Tuning a minibinder against a Pseudofrankia helicase-associated domain protein

The target is a helicase-associated domain-containing protein from an unclassified Pseudofrankia, possibly just one domain of it: MSAPPDPAAEAEAAEFERGLHAIRVHAAGHGTTEVPHGYVDESGFPLAVWVAVQREAHLEQRLGDARRAALVRLPGWRWLWRLSARLDRCDLLRPHSELENDSSQAR

The starting design is a 93-residue minibinder: SDFDLSKSVRFDVSEDKSEATATFKHRLGGLSLYIRVTASENGTDLIVDVIPLDGRPPSDDDMDRVRRSLRRNRRVLRRLGRRARRRLERARQ

Structure prediction before any mutation:
């Protein structure tokens, strides 16, 4: 049995569904989920901002499993870009070209 | 400094008490940085997860800006590592 309707929760769910639709349309037309800086689609949906919000929610463990699963199915989807270093070996004092750039896609 | 740590740093000690981590978020230009400094018996490690505030992957220039910021703040990051290590040592007593 579902809980009684909560207008704020329903609005939030509708916003996610609008964003999911928008990124699916974008990916279908472009073959990728990469969107330009500040991108707003033809219907006025702020898709670039929306994508960033989902990534932050995921990293902060506020994104539910169903939403996470829907996004990882998108072509080329990535959650984050990772750098790593050892601080006790002064790695940060070397030229930046020697720092490793570790990438990961969490599913 | 670029990193303001007065209110935003969370410290956690792992259940097996093998490591302690200081975690904070920082905004750099169009990027959100999730920064973790982990103290363990293997030393002190830095992990930075970069999320652009738009949908585009960070450019090489963006990542270079992040690296430079980390270098500029190395003393702050090392101090966080020492703070995490003290938490780990207290938890193991």
């Amino acid at each position: 049995m579902s809980a009684p309707p909560d207008p704020a929760a329903e609005a939030e769910a509708a916003e996610f569904e609008r964003g999911l639709h928008a990124i699916r349309v974008h990916a279908a037309g472009h073959g990728t989920t990469e969107v330009p800086h500040g991108y707003v689609d033809e219907s006025g949906f702020p898709l670039a901002v929306w994508v960033a919000v989902q990534r932050e929610a995921h990293l902060e463990q506020r994104l539910g499993d169903a939403r996470r699963a829907a996004l990882v199915r998108l072509p080329g989807w990535r959650w984050l870009w990772r750098l790593s270093a050892r601080l006790d070996r002064c790695d940060l004092l070397r030229p930046h070209s020697e720092l490793e750039n570790d990438s990961s896609q969490a599913r | 400094s670029d990193f303001d740590l007065s209110k935003s740093v969370r410290f956690d000690v792992s259940e097996d008490k093998s490591e302690a981590t200081a975690t904070f978020k920082h905004r750099l230009g169009g990027l959100s940085l999730y920064i973790r400094v982990t103290a363990s018996e293997n030393g002190t490690d830095l992990i930075v997860d970069v999320i652009p505030l738009d949908g585009r992957p960070p450019s090489d220039d963006d990542m270079d800006r992040v690296r430079r910021s980390l270098r500029r703040n190395r003393r702050v990051l090392r101090r966080l590592g020492r703070r995490a290590r003290r938490r780990l040592e207290r938890a193991r007593q």

The binder's fourth strand pairs backbone to backbone with target W81, L83, A85 and L87. Its third strand faces a target helix carrying E56, L59 and E60, the loop after strand 4 reaches toward target H37, and its helix covers target L83 and L87. All structures and outcomes here are computed predictions, untested by experiment.

Each candidate mutates the parent, meaning the best design so far, and is compared with it. Target residues are always marked as such; all others are the binder's.

What do D45K, D54I and L70W do together?

Prediction: The candidate scores far below the parent. K45 gives up a salt bridge and brings a positive charge near target R86. I54 cannot make the aspartate's hydrogen bond to target H37, and G55 loses its backbone bond to target A48. W70 reaches target A85, but the three effects cannot be separated.

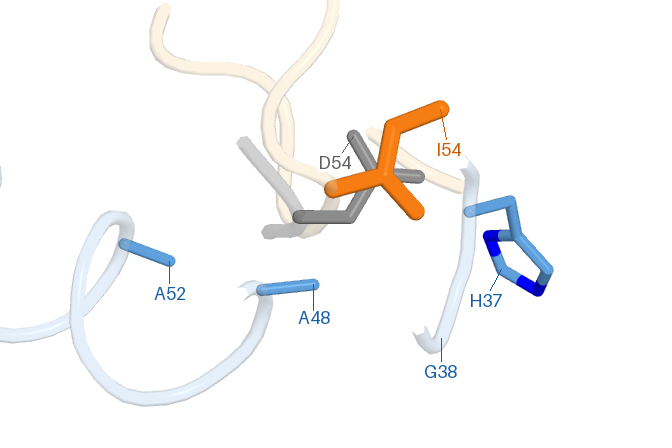
D54I near target H37 and A48, with the old side chain gray, the new one orange and target residues blue. The close-ups each come from a single predicted structure, whose polar contacts are dashed; the text counts only contacts that most of the models share.

How does R78S, in the helix, fare?

Prediction: The score is about the same, and the parent stays. Serine loses the arginine's hydrogen bond to the target L87 backbone and its contact with target C90, so these appear dispensable.

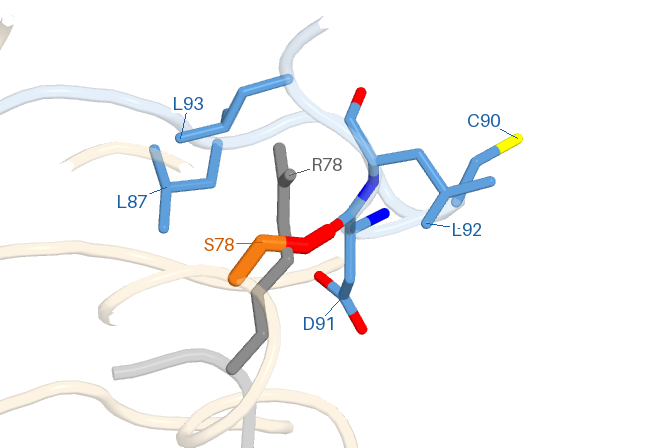
R78S beside target L87 and C90.

What about L53M and G55W, in the loop after strand 4?

Prediction: The modelled interface deteriorates sharply. M53 finds no lasting contact, W55 loses the glycine's backbone bond to target A48, and Y34 loses its hydrogen bond to target E60. A bulky ring may be ill-suited to this loop, though it is not tested alone.

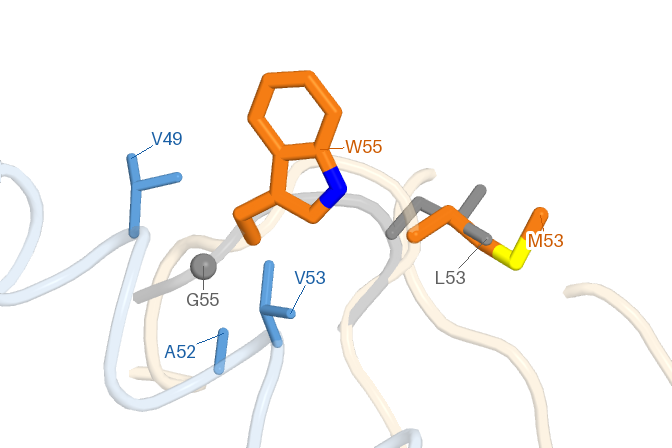
G55W and L53M near target V49, A52 and V53, with the old binder laid onto the new pose.

What follows from Y34N, D45T and V48F?

Prediction: The calculation disfavors them. The shorter N34 still touches target L59 but no longer bonds to target E60, and neutral T45 cannot form a salt bridge with target R86. F48 simply keeps the strand pairing. Either polar loss could contribute.

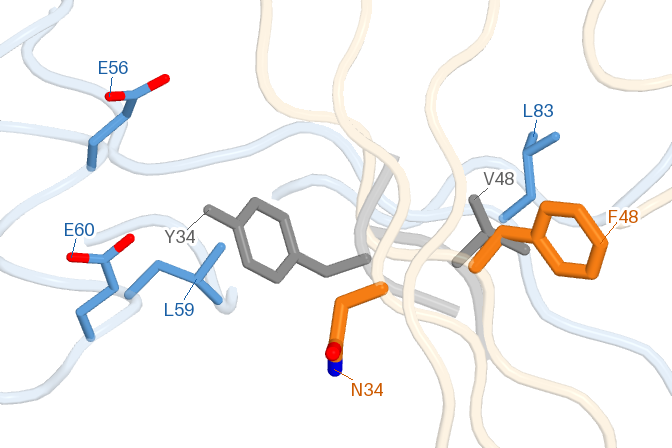
V48F and Y34N with target L59, E60 and L83.

How does the helix take M63F and R74Y?

Prediction: The candidate is level with the parent and is not kept. F63 adds contact with target W81, while Y74 bonds to the target L87 backbone and rests against target C90 and L92. These extra contacts bring no evident benefit.

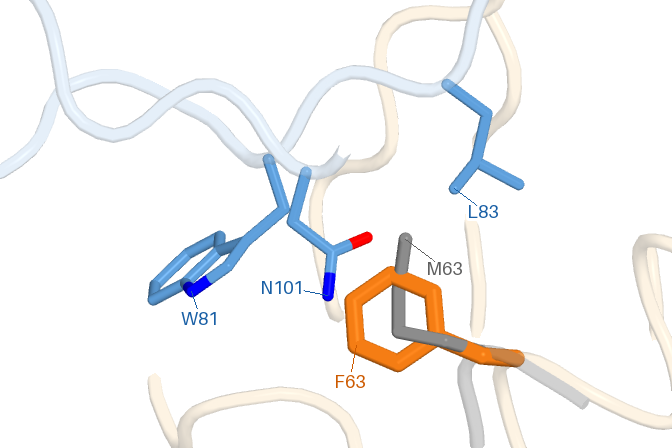
M63F with target W81 and L83.

What happens with S32K and D64N?

Prediction: This pair outperforms the parent in silico and is carried forward. On strand 3, serine only grazes target E56, whereas the longer, positive lysine forms a salt bridge with it. Position 64, in the helix, has no steady contact before or after.

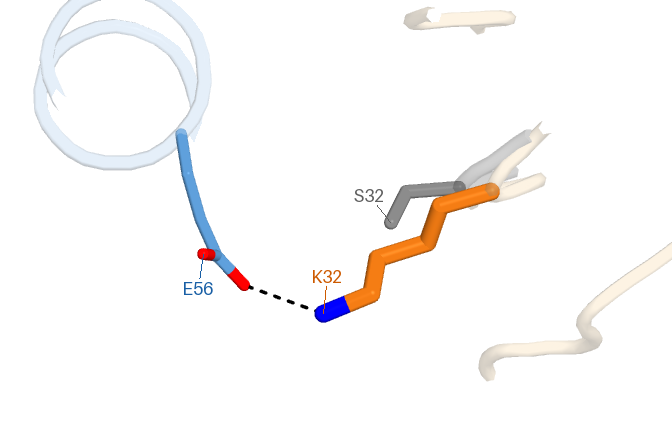
S32K beside target E56.

Where do K17G, K32S and T44V lead?

Prediction: The design is less likely to bind, by the model. S32 gives up the salt bridge to target E56. Position 17 stays clear of the target, and V44 holds target L87 as threonine did, making the lost charge pair the most visible suspect.

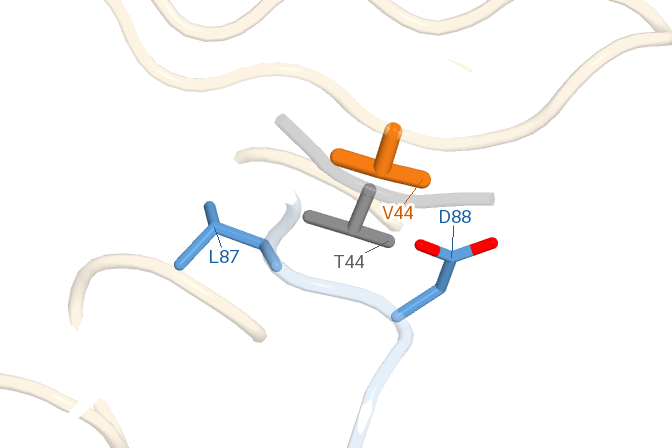
T44V beside target L87 and D88.

What is the effect of L46K and I51T, both on strand 4?

Prediction: The score falls far below the parent's. K46 keeps its backbone pairing but places a charge against nonpolar target A85 and L87. The smaller T51 trades contacts with target R55, E56 and L80 for target L59 alone. Both plausibly weaken hydrophobic packing.

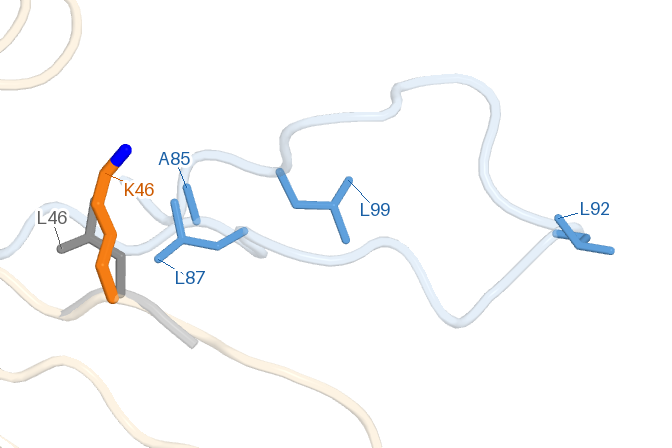
L46K among target A85, L87, L92 and L99.

What does K32S do alone?

Prediction: It underperforms in silico. The salt bridge to target E56 disappears, as do nearby contacts of I51 and P52. This isolates lysine 32 as a real contributor to the parent's score.

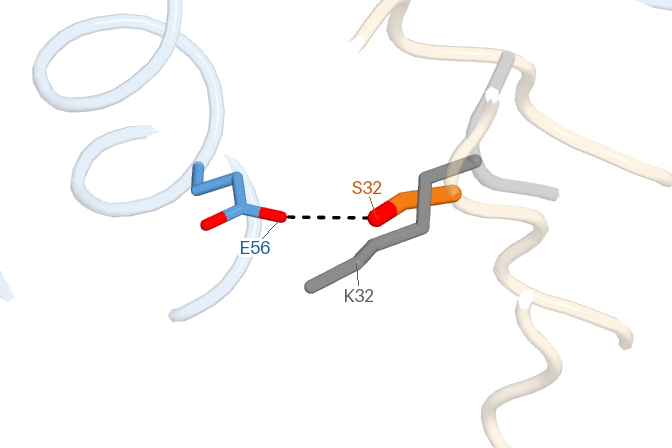
K32S beside target E56.

How does L46Y compare?

Prediction: The calculation disfavors it. Tyrosine keeps the strand pairing and touches target A85 and L87, but R67 loses its hold on target L99. Like lysine, it is longer and more polar than leucine, which may suit this nonpolar patch poorly.

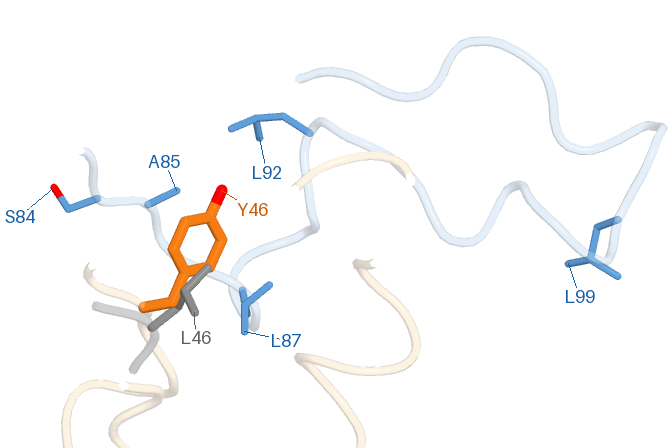
L46Y among target A85, L87, L92 and L99.

And N64D by itself?

Prediction: The score hardly moves, so N64 stays. Neither residue steadily touches the target, which supports crediting the earlier gain to S32K.

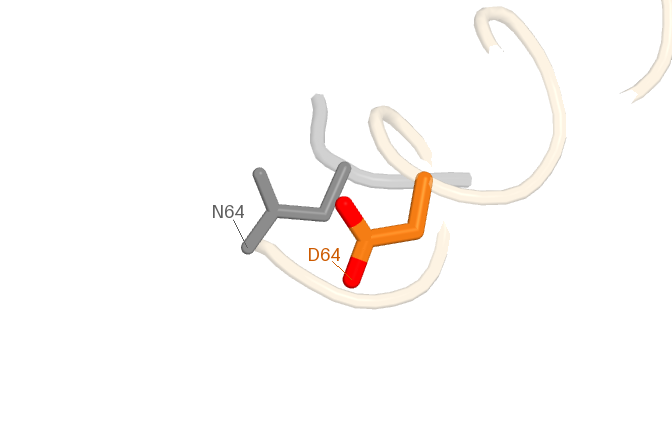
N64D, with no target residue close enough to draw.

What comes of V48I and R56L?

Prediction: The modelled interface deteriorates. I48 adds side-chain contact with target L83, and L56 with target V35 and P36, while both keep their backbone bonds. However, I51 slips away from target E56 and L80. The added hydrophobic bulk may displace neighboring residues.

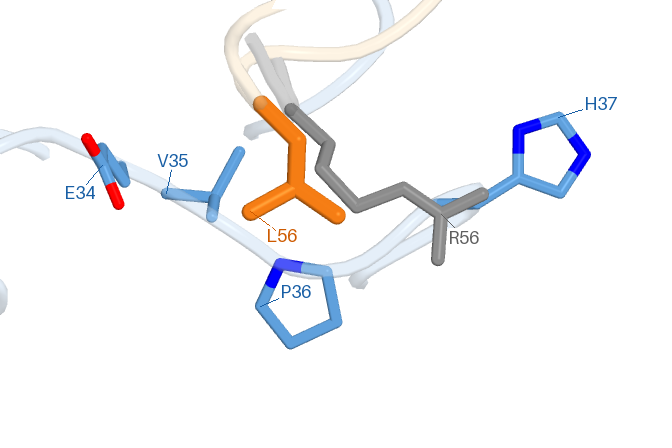
R56L near target V35 and P36.

How does I47T, on strand 4, fare?

Prediction: It ties with the parent, which remains. Threonine, branched like isoleucine, still lies against target R82, so this position seems to tolerate a polar group.

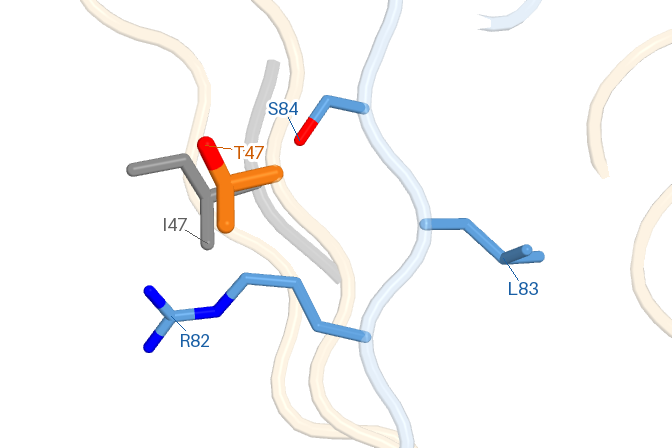
I47T beside target R82.

What if strand 4 receives V48A, D49S and I51A?

Prediction: The design is much less likely to bind, by the model. A48 keeps its backbone bond, but S49 reduces the salt bridge with target R82 to a hydrogen bond, and A51 loses all steady contact. Strand pairing apparently needs side-chain support.

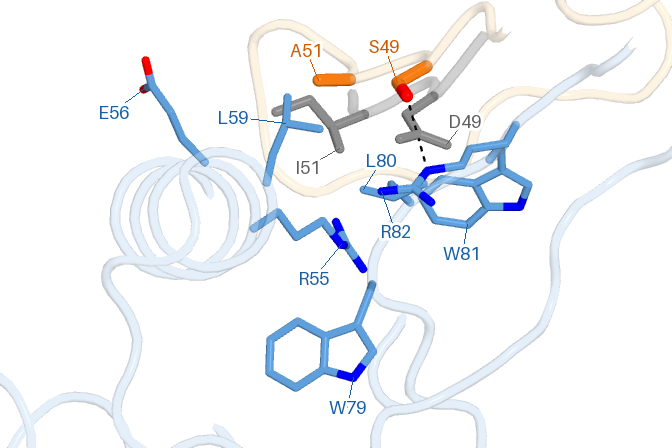
D49S and I51A with target R55, E56, L80 and R82.

What about Y34R with L70F?

Prediction: The candidate scores below the parent. R34 forfeits the tyrosine's hydrogen bonds to target E56 and E60 and its contact with target L59, and sits near the like charge of target R82. F70 touches target L99 as leucine did, so position 34 is the likelier cause.

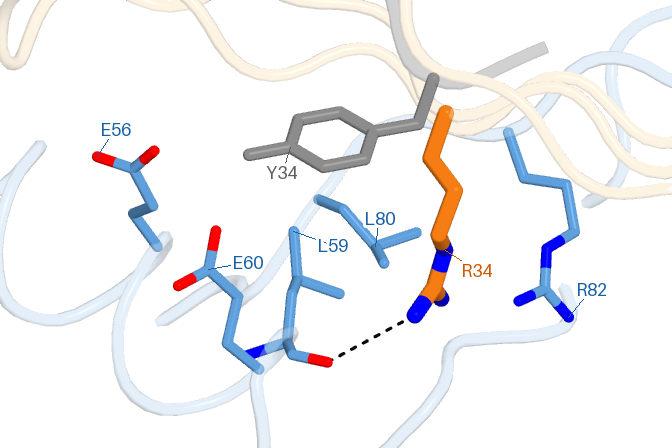
Y34R with target E56, L59, E60 and R82.

What do K32L, D45P and G55T do?

Prediction: They underperform in silico. The salt bridges from position 32 to target E56 and from position 45 to target R86 vanish, and T55 only brushes the target. The pose shifts and T44 unpairs from target L87, perhaps because proline fits poorly in a strand.

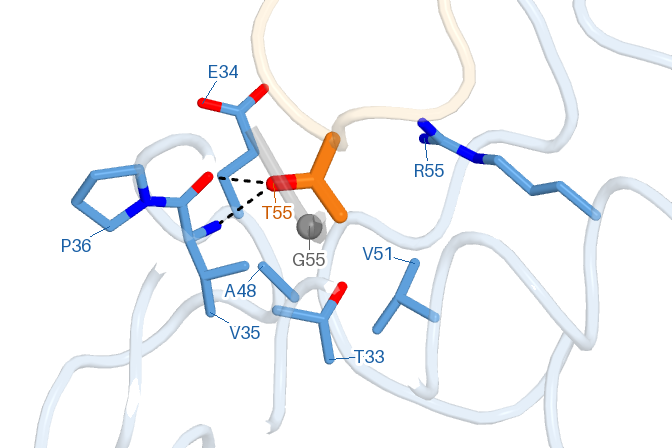
G55T near target V35, A48 and R55.

How do T44V, L53N and P57Q compare?

Prediction: The calculation favors them, and this becomes the parent. V44 keeps its hold on target L87 and adds contact and a backbone hydrogen bond with target D88. N53 and Q57 largely repeat the old contacts, while the R56 backbone gains a bond to target R55. No mutation can be singled out, and V44 also appeared in a lower-scoring candidate.

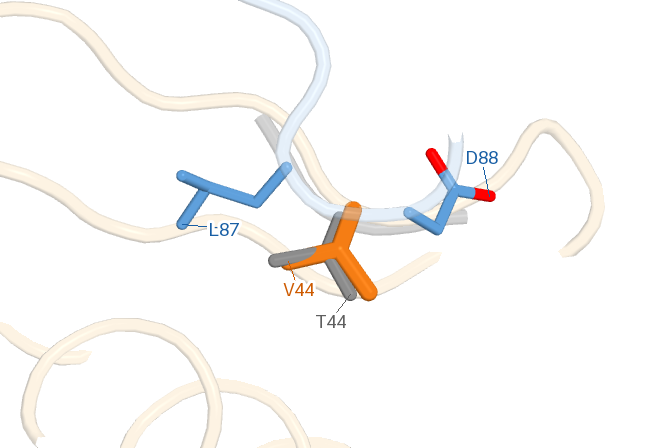
T44V with target L87 and D88.

What does the loop mutation R56G do?

Prediction: The modelled interface improves, and the mutation is kept. G56 loses the backbone bond to target V35 but retains the one to target R55. P52 now meets target H37, and the D54 backbone bonds to target G38. Glycine's flexibility may let the loop resettle, offsetting losses that include K32's salt bridge and V44's bond to target D88.

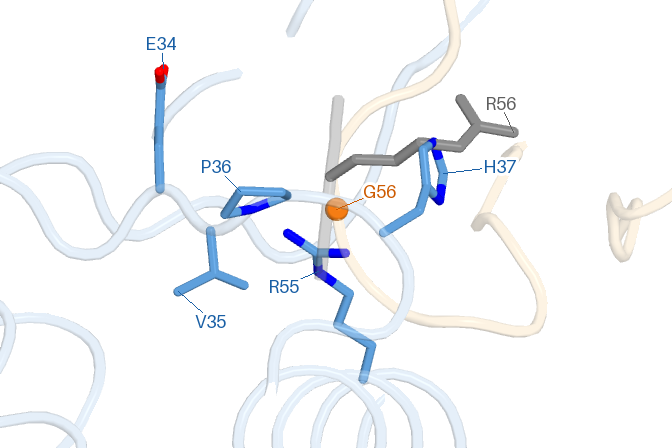
R56G near target V35, H37 and R55.

The best design carries S32K, T44V, L53N, R56G, P57Q and D64N, and scores far above the start, with a confidently predicted interface: SDFDLSKSVRFDVSEDKSEATATFKHRLGGLKLYIRVTASENGVDLIVDVIPNDGGQPSDDDMNRVRRSLRRNRRVLRRLGRRARRRLERARQ

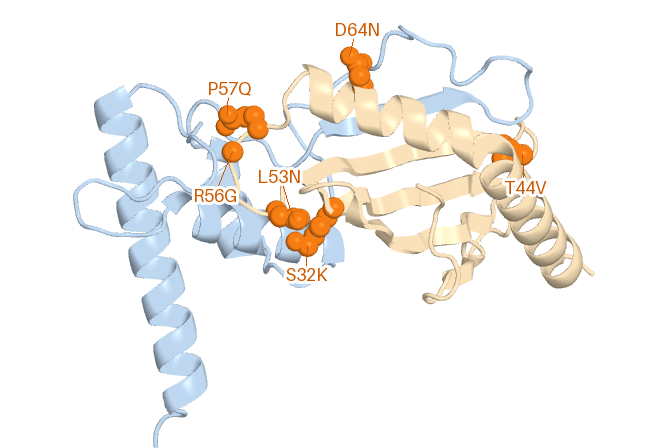
The final complex, with the target pale blue, the binder pale orange and side chains that differ from the start as orange spheres.

For this target, the predictions favor a strand that pairs through binder positions 44, 46, 48 and 50 with target L87, A85, L83 and W81. They favor leucine at 46 and, judging from combined mutations, isoleucine at 51 and aspartates at 45 and 49 opposite target R86 and R82. On strand 3, they favor tyrosine at 34 against target L59 and E60, and lysine at 32 near target E56, although that salt bridge does not persist in the final model. In the loop, glycine is preferred to arginine at 56.

Positions 47, 64 and 78 tolerate the changes tried, and extra aromatic contact from 63 and 74 brings no predicted gain. The calculations argue against long polar side chains at 46 and, less directly, against replacing G55, putting positive charge near target R82 or R86, or trimming the side chains along the paired strand.